# Editing a minibinder against the potassium-transporting ATPase B chain

The target is the potassium-transporting ATPase B chain from Eubacterium, possibly just one domain of it.

Target sequence: MNAEFTEKAITKQVSKWQVSCQAFAGTQLEELAAMTALCYKDDNSDMGQAVYRQVCQHYPNADAIFKNIGCRWVGYNDKTGLSGVNIDGNIIRKGSADAVQNYFLALGHAFPDACILAEKAARTLGHKTEVICKNGRVIGMVTLVLEQAVLSKNQKNENALSA

Starting binder: MPEEIREILDKLMEMIDRDERANDDEFEELMSEFADYLLIMFLDLKEDEKSGKSKSKSREEYRQFIAMYRALRRKYAKLR

All structures and outcomes here are computed predictions, and none has been tested by experiment.

## Round 1: E29I+L39V+F42Y+I66V

Would E29I+L39V+F42Y+I66V be preferred over the starting binder, our first incumbent?

Prediction: No, the incumbent binds far better.

On the binder's second helix, E29 forms a salt bridge with target R72 and a hydrogen bond with N86. Binder L39 nestles against target T80, N102, Y103 and A106, and binder F42 against N102, L105 and A106. I66, on the third helix, meets target L107. The edits remove a charge, shorten two hydrophobic side chains and add a hydroxyl. The variant has no reliable placement, and no single edit can be blamed.

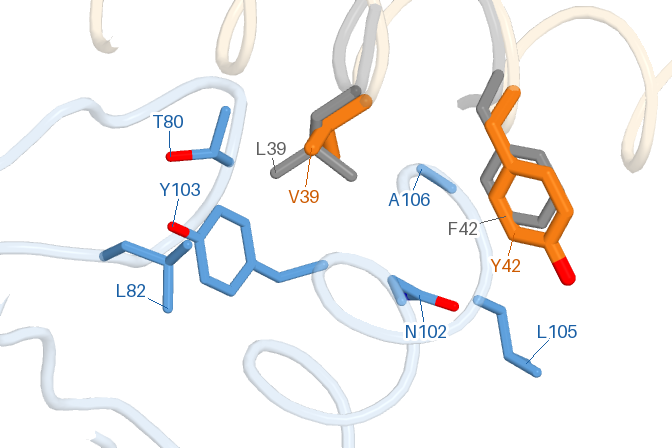
L39V and F42Y beside target T80, N102, Y103 and A106, with old side chains gray, new ones orange and target residues blue. Only one of the repeated predictions is pictured each time, with dashes for its possible hydrogen bonds; the description keeps to bonds found in a majority of the models.

## Round 2: S32I

Would S32I tighten or loosen the grip on the target?

Prediction: Loosen it greatly.

Binder S32, on the second helix, lies against I91 on a target strand. Isoleucine might seem a natural partner, yet the variant finds no convincing fit. Its branched bulk may crowd the site, or serine's hydroxyl may be missed.

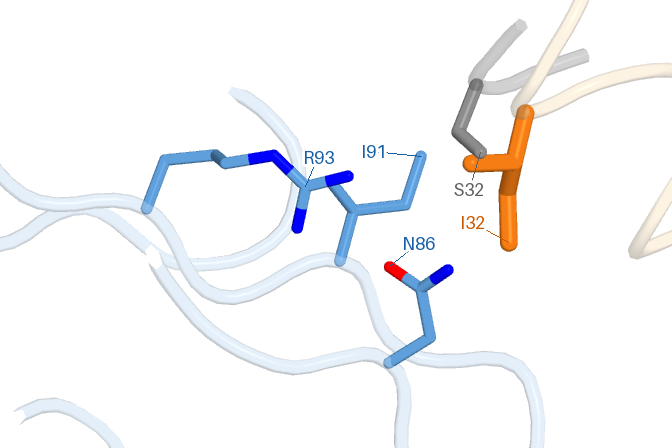
S32I with target N86, I91 and R93.

## Round 3: S32G

What should we expect S32G to do to binding strength?

Prediction: Probably weaken it sharply.

Glycine removes the side chain that touches target I91, and it tends to destabilize helices. Again the binder's position is uncertain. Since both growing and shrinking fail, this site seems to need more than an absence of bulk.

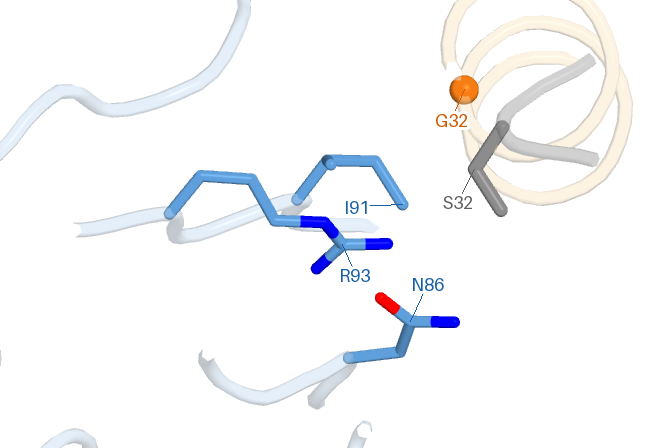
S32G with target N86, I91 and R93.

## Round 4: L39Y

Is the L39Y version a better binder than the incumbent?

Prediction: No, it is a far poorer one.

Binder L39 fits between the target's loop at T80 and its helix at N102, Y103 and A106. With tyrosine, no dependable complex emerges. A long, rigid ring with a polar tip plausibly suits this niche less well than compact, nonpolar leucine.

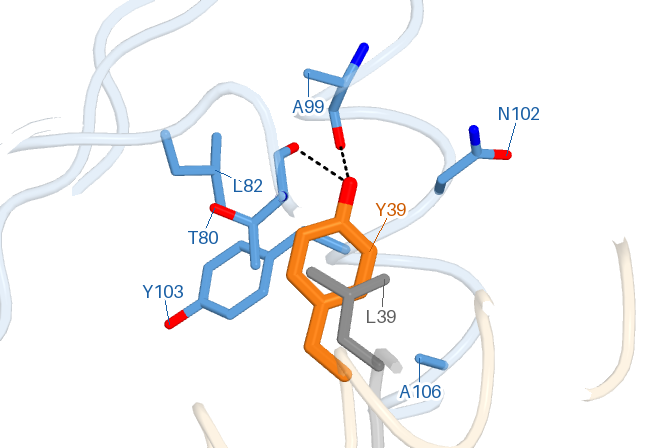
L39Y with target T80, N102, Y103 and A106.

## Round 5: E29Q+L38F+L43E+Y62R

How should E29Q+L38F+L43E+Y62R rank against the incumbent?

Prediction: Far below it.

Glutamine cannot keep binder E29's salt bridge to target R72. Binder L38, resting on target L107, grows larger, while binder L43, against target N102, becomes charged. Binder Y62, on the third helix, gives up the hydroxyl suited to its hydrogen bond with the target's A106 backbone. No clear binding arrangement remains, and these effects cannot be separated.

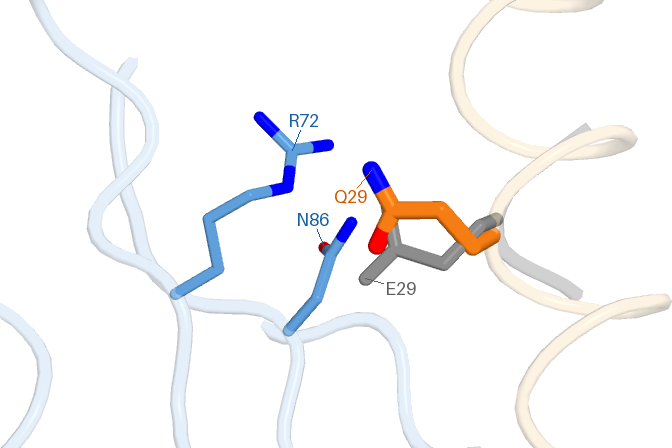
E29Q near target R72 and N86, with the variant laid onto the earlier design's pose.

## Round 6: E29P+A35E+L43V+Y69K

Would E29P+A35E+L43V+Y69K be preferred over the incumbent?

Prediction: No, the incumbent binds much better.

Binder A35 and Y69 both touch target L107, so these edits put charges beside a hydrophobic side chain. Proline at binder position 29 drops the link to target R72 and may disrupt the helix, while valine at 43 has less reach toward target N102. Any of these could explain why the variant cannot be placed reliably.

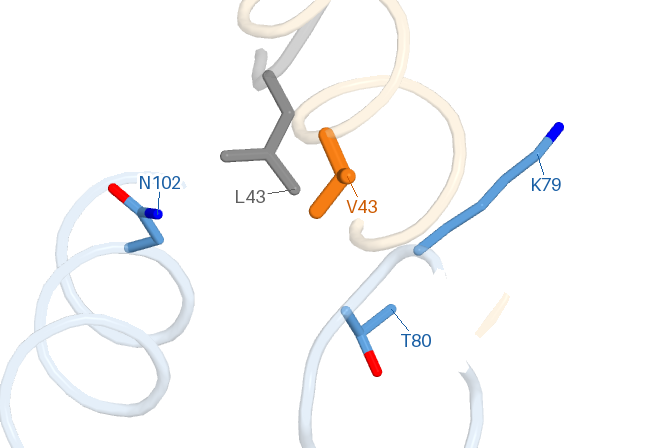
L43V with target K79, T80 and N102.

## Round 7: L39K

Would L39K tighten or loosen the grip?

Prediction: Loosen it severely.

Lysine brings a positive charge to where binder L39 contacts target T80, N102, Y103 and A106, with no acid among them to pair with it. No trustworthy fit results. Together with tyrosine, this suggests a need for a nonpolar side chain of about leucine's size.

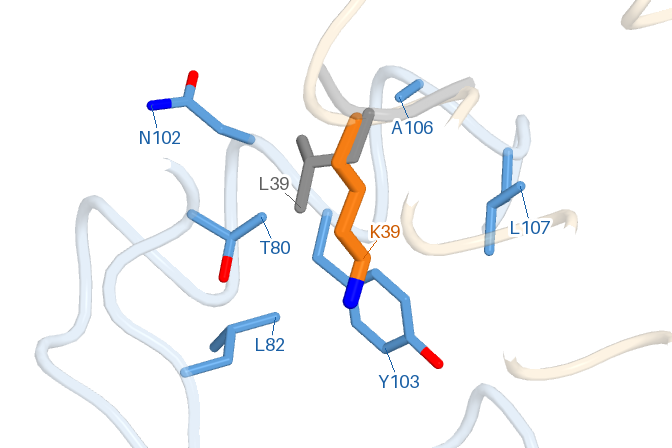
L39K near target T80, N102, Y103 and A106, with the variant laid onto the earlier design's pose.

## Round 8: E28I

What should we expect E28I to do to binding strength?

Prediction: Probably strengthen it.

Binder E28, on the second helix, touches only target G89. Isoleucine keeps that contact and extends to target N86 and I91. Meanwhile binder D25 loses its hydrogen bond to the target's G89 backbone, but also leaves target D88, a like charge. Broader packing and less repulsion probably account for the gain. E28I is carried forward as the new incumbent.

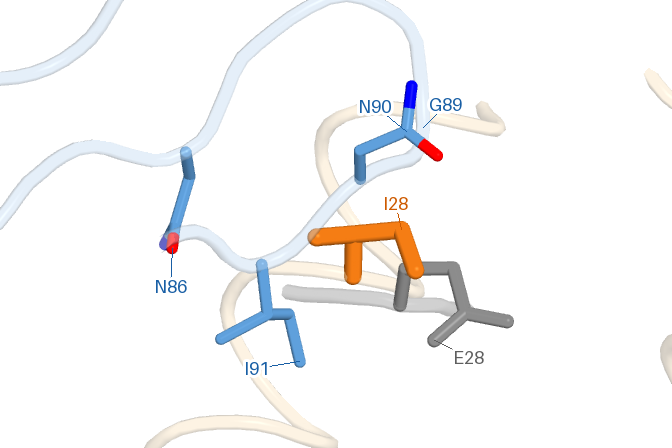
E28I with target N86, G89, N90 and I91.

## Round 9: S32E

Is the S32E version a better binder than the incumbent?

Prediction: No, it is much poorer.

In this incumbent, binder S32 touches target I91 and hydrogen-bonds to N86. Glutamate keeps the hydrogen bond and adds salt bridges to target R72 and R93, but it leaves I91, and binder E29 loses hold of target N86. These contacts do not readily explain so large a drop. Taken with isoleucine and glycine, the result suggests that serine's small, polar shape matters more than extra charge pairing.

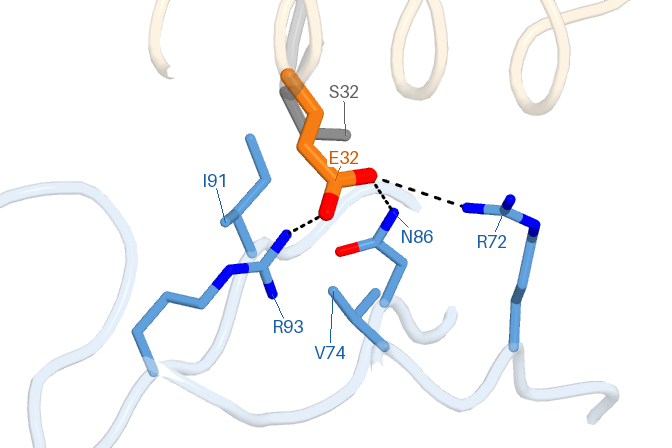
S32E with target R72, N86, I91 and R93.

## Round 10: E29R+L38M+Y62D+R80I

How should E29R+L38M+Y62D+R80I rank against the incumbent?

Prediction: Far beneath it.

Arginine at binder position 29 would face target R72 with a like charge. Aspartate at 62 is probably too short to replace tyrosine's bond to the target's A106 backbone. Binder L38, on target L107, becomes more flexible, and the binder's terminal R80, which only grazes target D88 and G89, loses its charge. The complex is poorly defined, and the cause is not isolated.

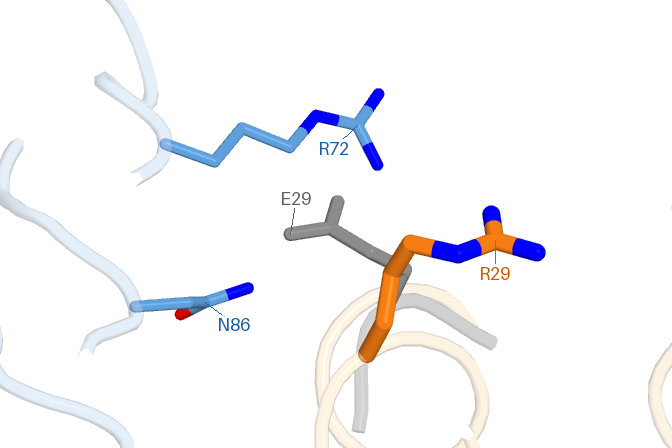
E29R with target R72 and N86.

## Round 11: E29G

Would E29G be preferred over the incumbent?

Prediction: No, neither binds appreciably better.

Glycine gives up binder E29's salt bridge to target R72 and hydrogen bond to N86, merely brushing N86. These bonds seem dispensable here, perhaps because they compete with water. Their loss alone is therefore a doubtful explanation for the earlier combinations that altered E29. The incumbent keeps glutamate.

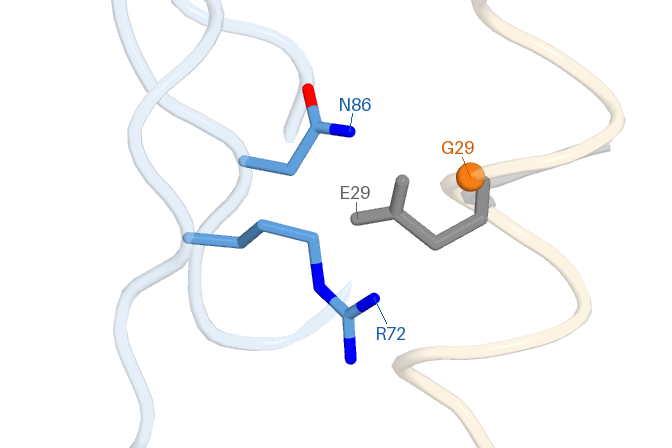
E29G with target R72 and N86.

## Round 12: L30N+F34L+Y69F+R70H

Would L30N+F34L+Y69F+R70H tighten or loosen the grip?

Prediction: Tighten it.

Binder positions 30 and 34, on the second helix, make no lasting target contact before or after. On the third helix, F69 lies against target L107 as tyrosine did. R70 only skims target L107 and G108, whereas H70 hydrogen-bonds to the L107 backbone. Elsewhere, binder A35 and L38 lose touch with target L107, and binder I28 with target I91. The new hydrogen bond may help, but no edit is tested alone. All four pass into the new incumbent.

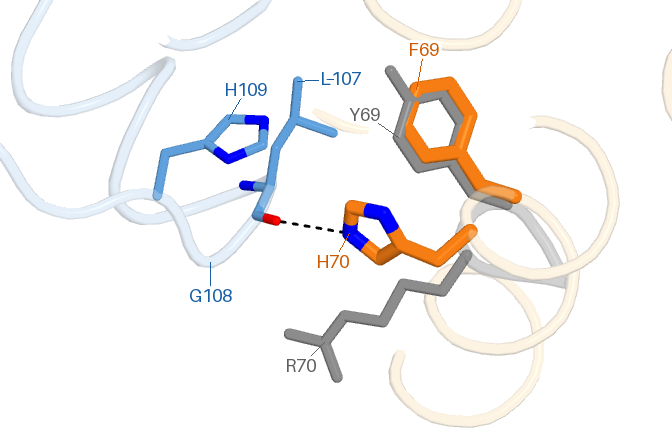
R70H and Y69F with target L107, G108 and H109.

## Round 13: L39K+F42T+L43Y+I66F

What should we expect L39K+F42T+L43Y+I66F to do to binding strength?

Prediction: Probably weaken it drastically.

Lysine again replaces binder L39 against target T80, N102 and Y103. Threonine removes binder F42's ring from target L105 and A106, while binder positions 43 and 66 grow bulkier against target N102 and L107, respectively. No credible placement survives. L39K could suffice, given round 7, though the other edits may contribute.

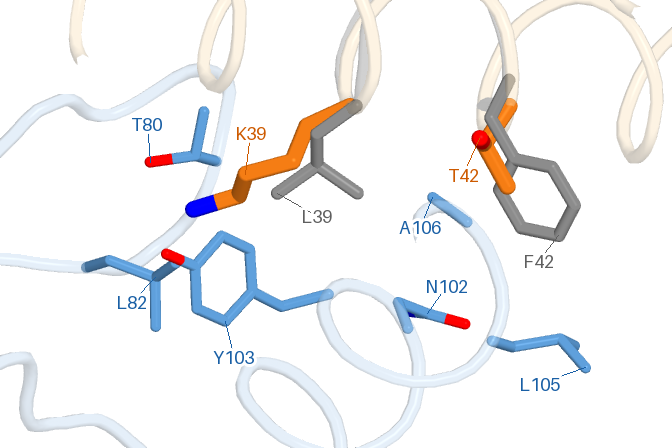
L39K and F42T near target T80, N102, Y103 and L105, with the variant laid onto the earlier design's pose.

## Round 14: L43M

Is the L43M version a better binder than the incumbent?

Prediction: No, they are on par.

Binder L43 rests on target N102, while flexible methionine only brushes K79, T80 and N102. Elsewhere, binder L39 regains target A106, and binder R80 forms a salt bridge and a backbone hydrogen bond with target D88. The gains may offset the looser fit. Leucine stays.

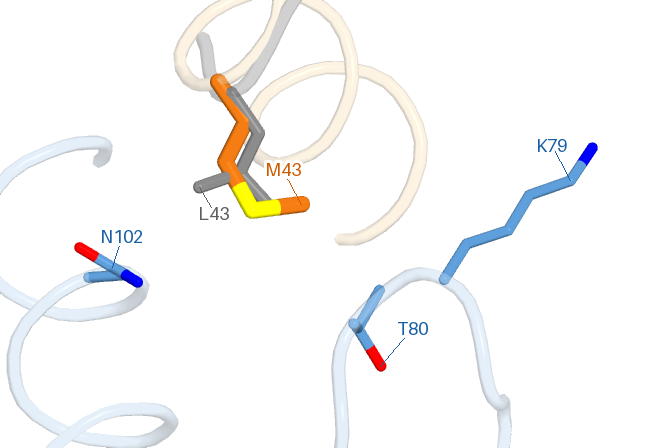
L43M with target K79, T80 and N102.

## Round 15: L43F

How should L43F rank against the incumbent?

Prediction: Level with it.

Phenylalanine preserves the contact with target N102. Binder L38 regains target L107, but binder I40 leaves target T80, and binder K46 loses its hydrogen bond to target N102. Position 43 apparently accepts several sizeable nonpolar side chains. The incumbent is unchanged.

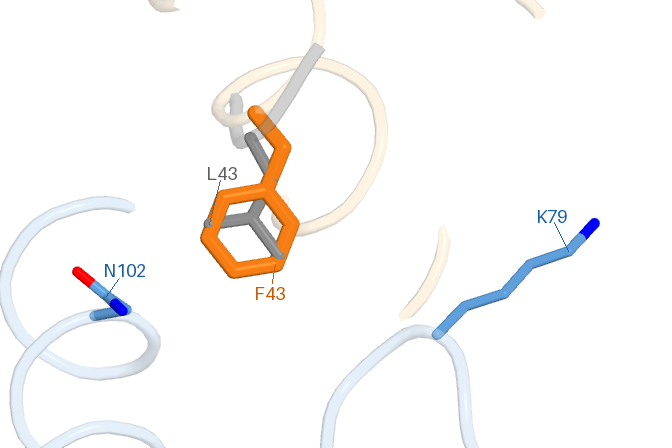
L43F with target K79 and N102.

## What this target wants from a binder

The best design is the round 12 incumbent, carrying E28I+L30N+F34L+Y69F+R70H. It is predicted to bind far better than the start, with a confidently modelled interface.

Final binder: MPEEIREILDKLMEMIDRDERANDDEFIENMSELADYLLIMFLDLKEDEKSGKSKSKSREEYRQFIAMFHALRRKYAKLR

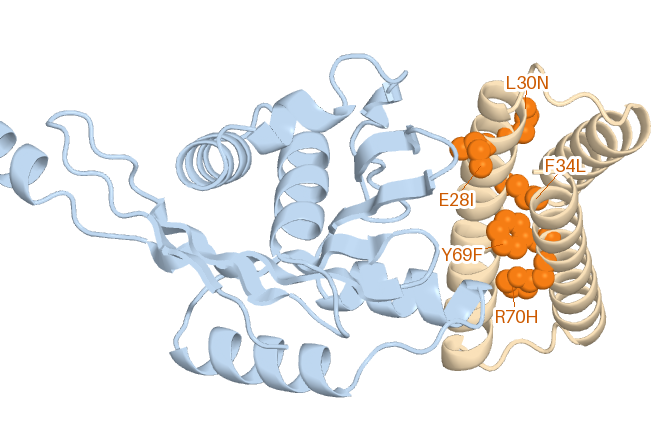
The final complex, with the target pale blue, the binder pale orange and side chains that differ from the start as orange spheres.

On the binder's second helix, the predictions favor leucine at 39 against target T80, N102 and Y103, small, polar serine at 32 against N86 and I91, and nonpolar isoleucine at 28 over N86 and G89. Position 43 accepts leucine, methionine or phenylalanine, and E29's salt bridge appears optional.

The favored design also sets binder I40 against target K79 and T80, binder F42 against target L105 and A106, and binder I66 and F69 against target L107. Binder K46 hydrogen-bonds to target N102, and binder Y62 and H70 to the target backbone at A106 and L107, respectively. None of these binder positions is tested alone, so their requirements are less certain.

The predictions argue against tyrosine or lysine at binder position 39, against isoleucine, glycine or glutamate at 32, and possibly against acids near target D88. They also caution against assuming that another salt bridge means a better binder.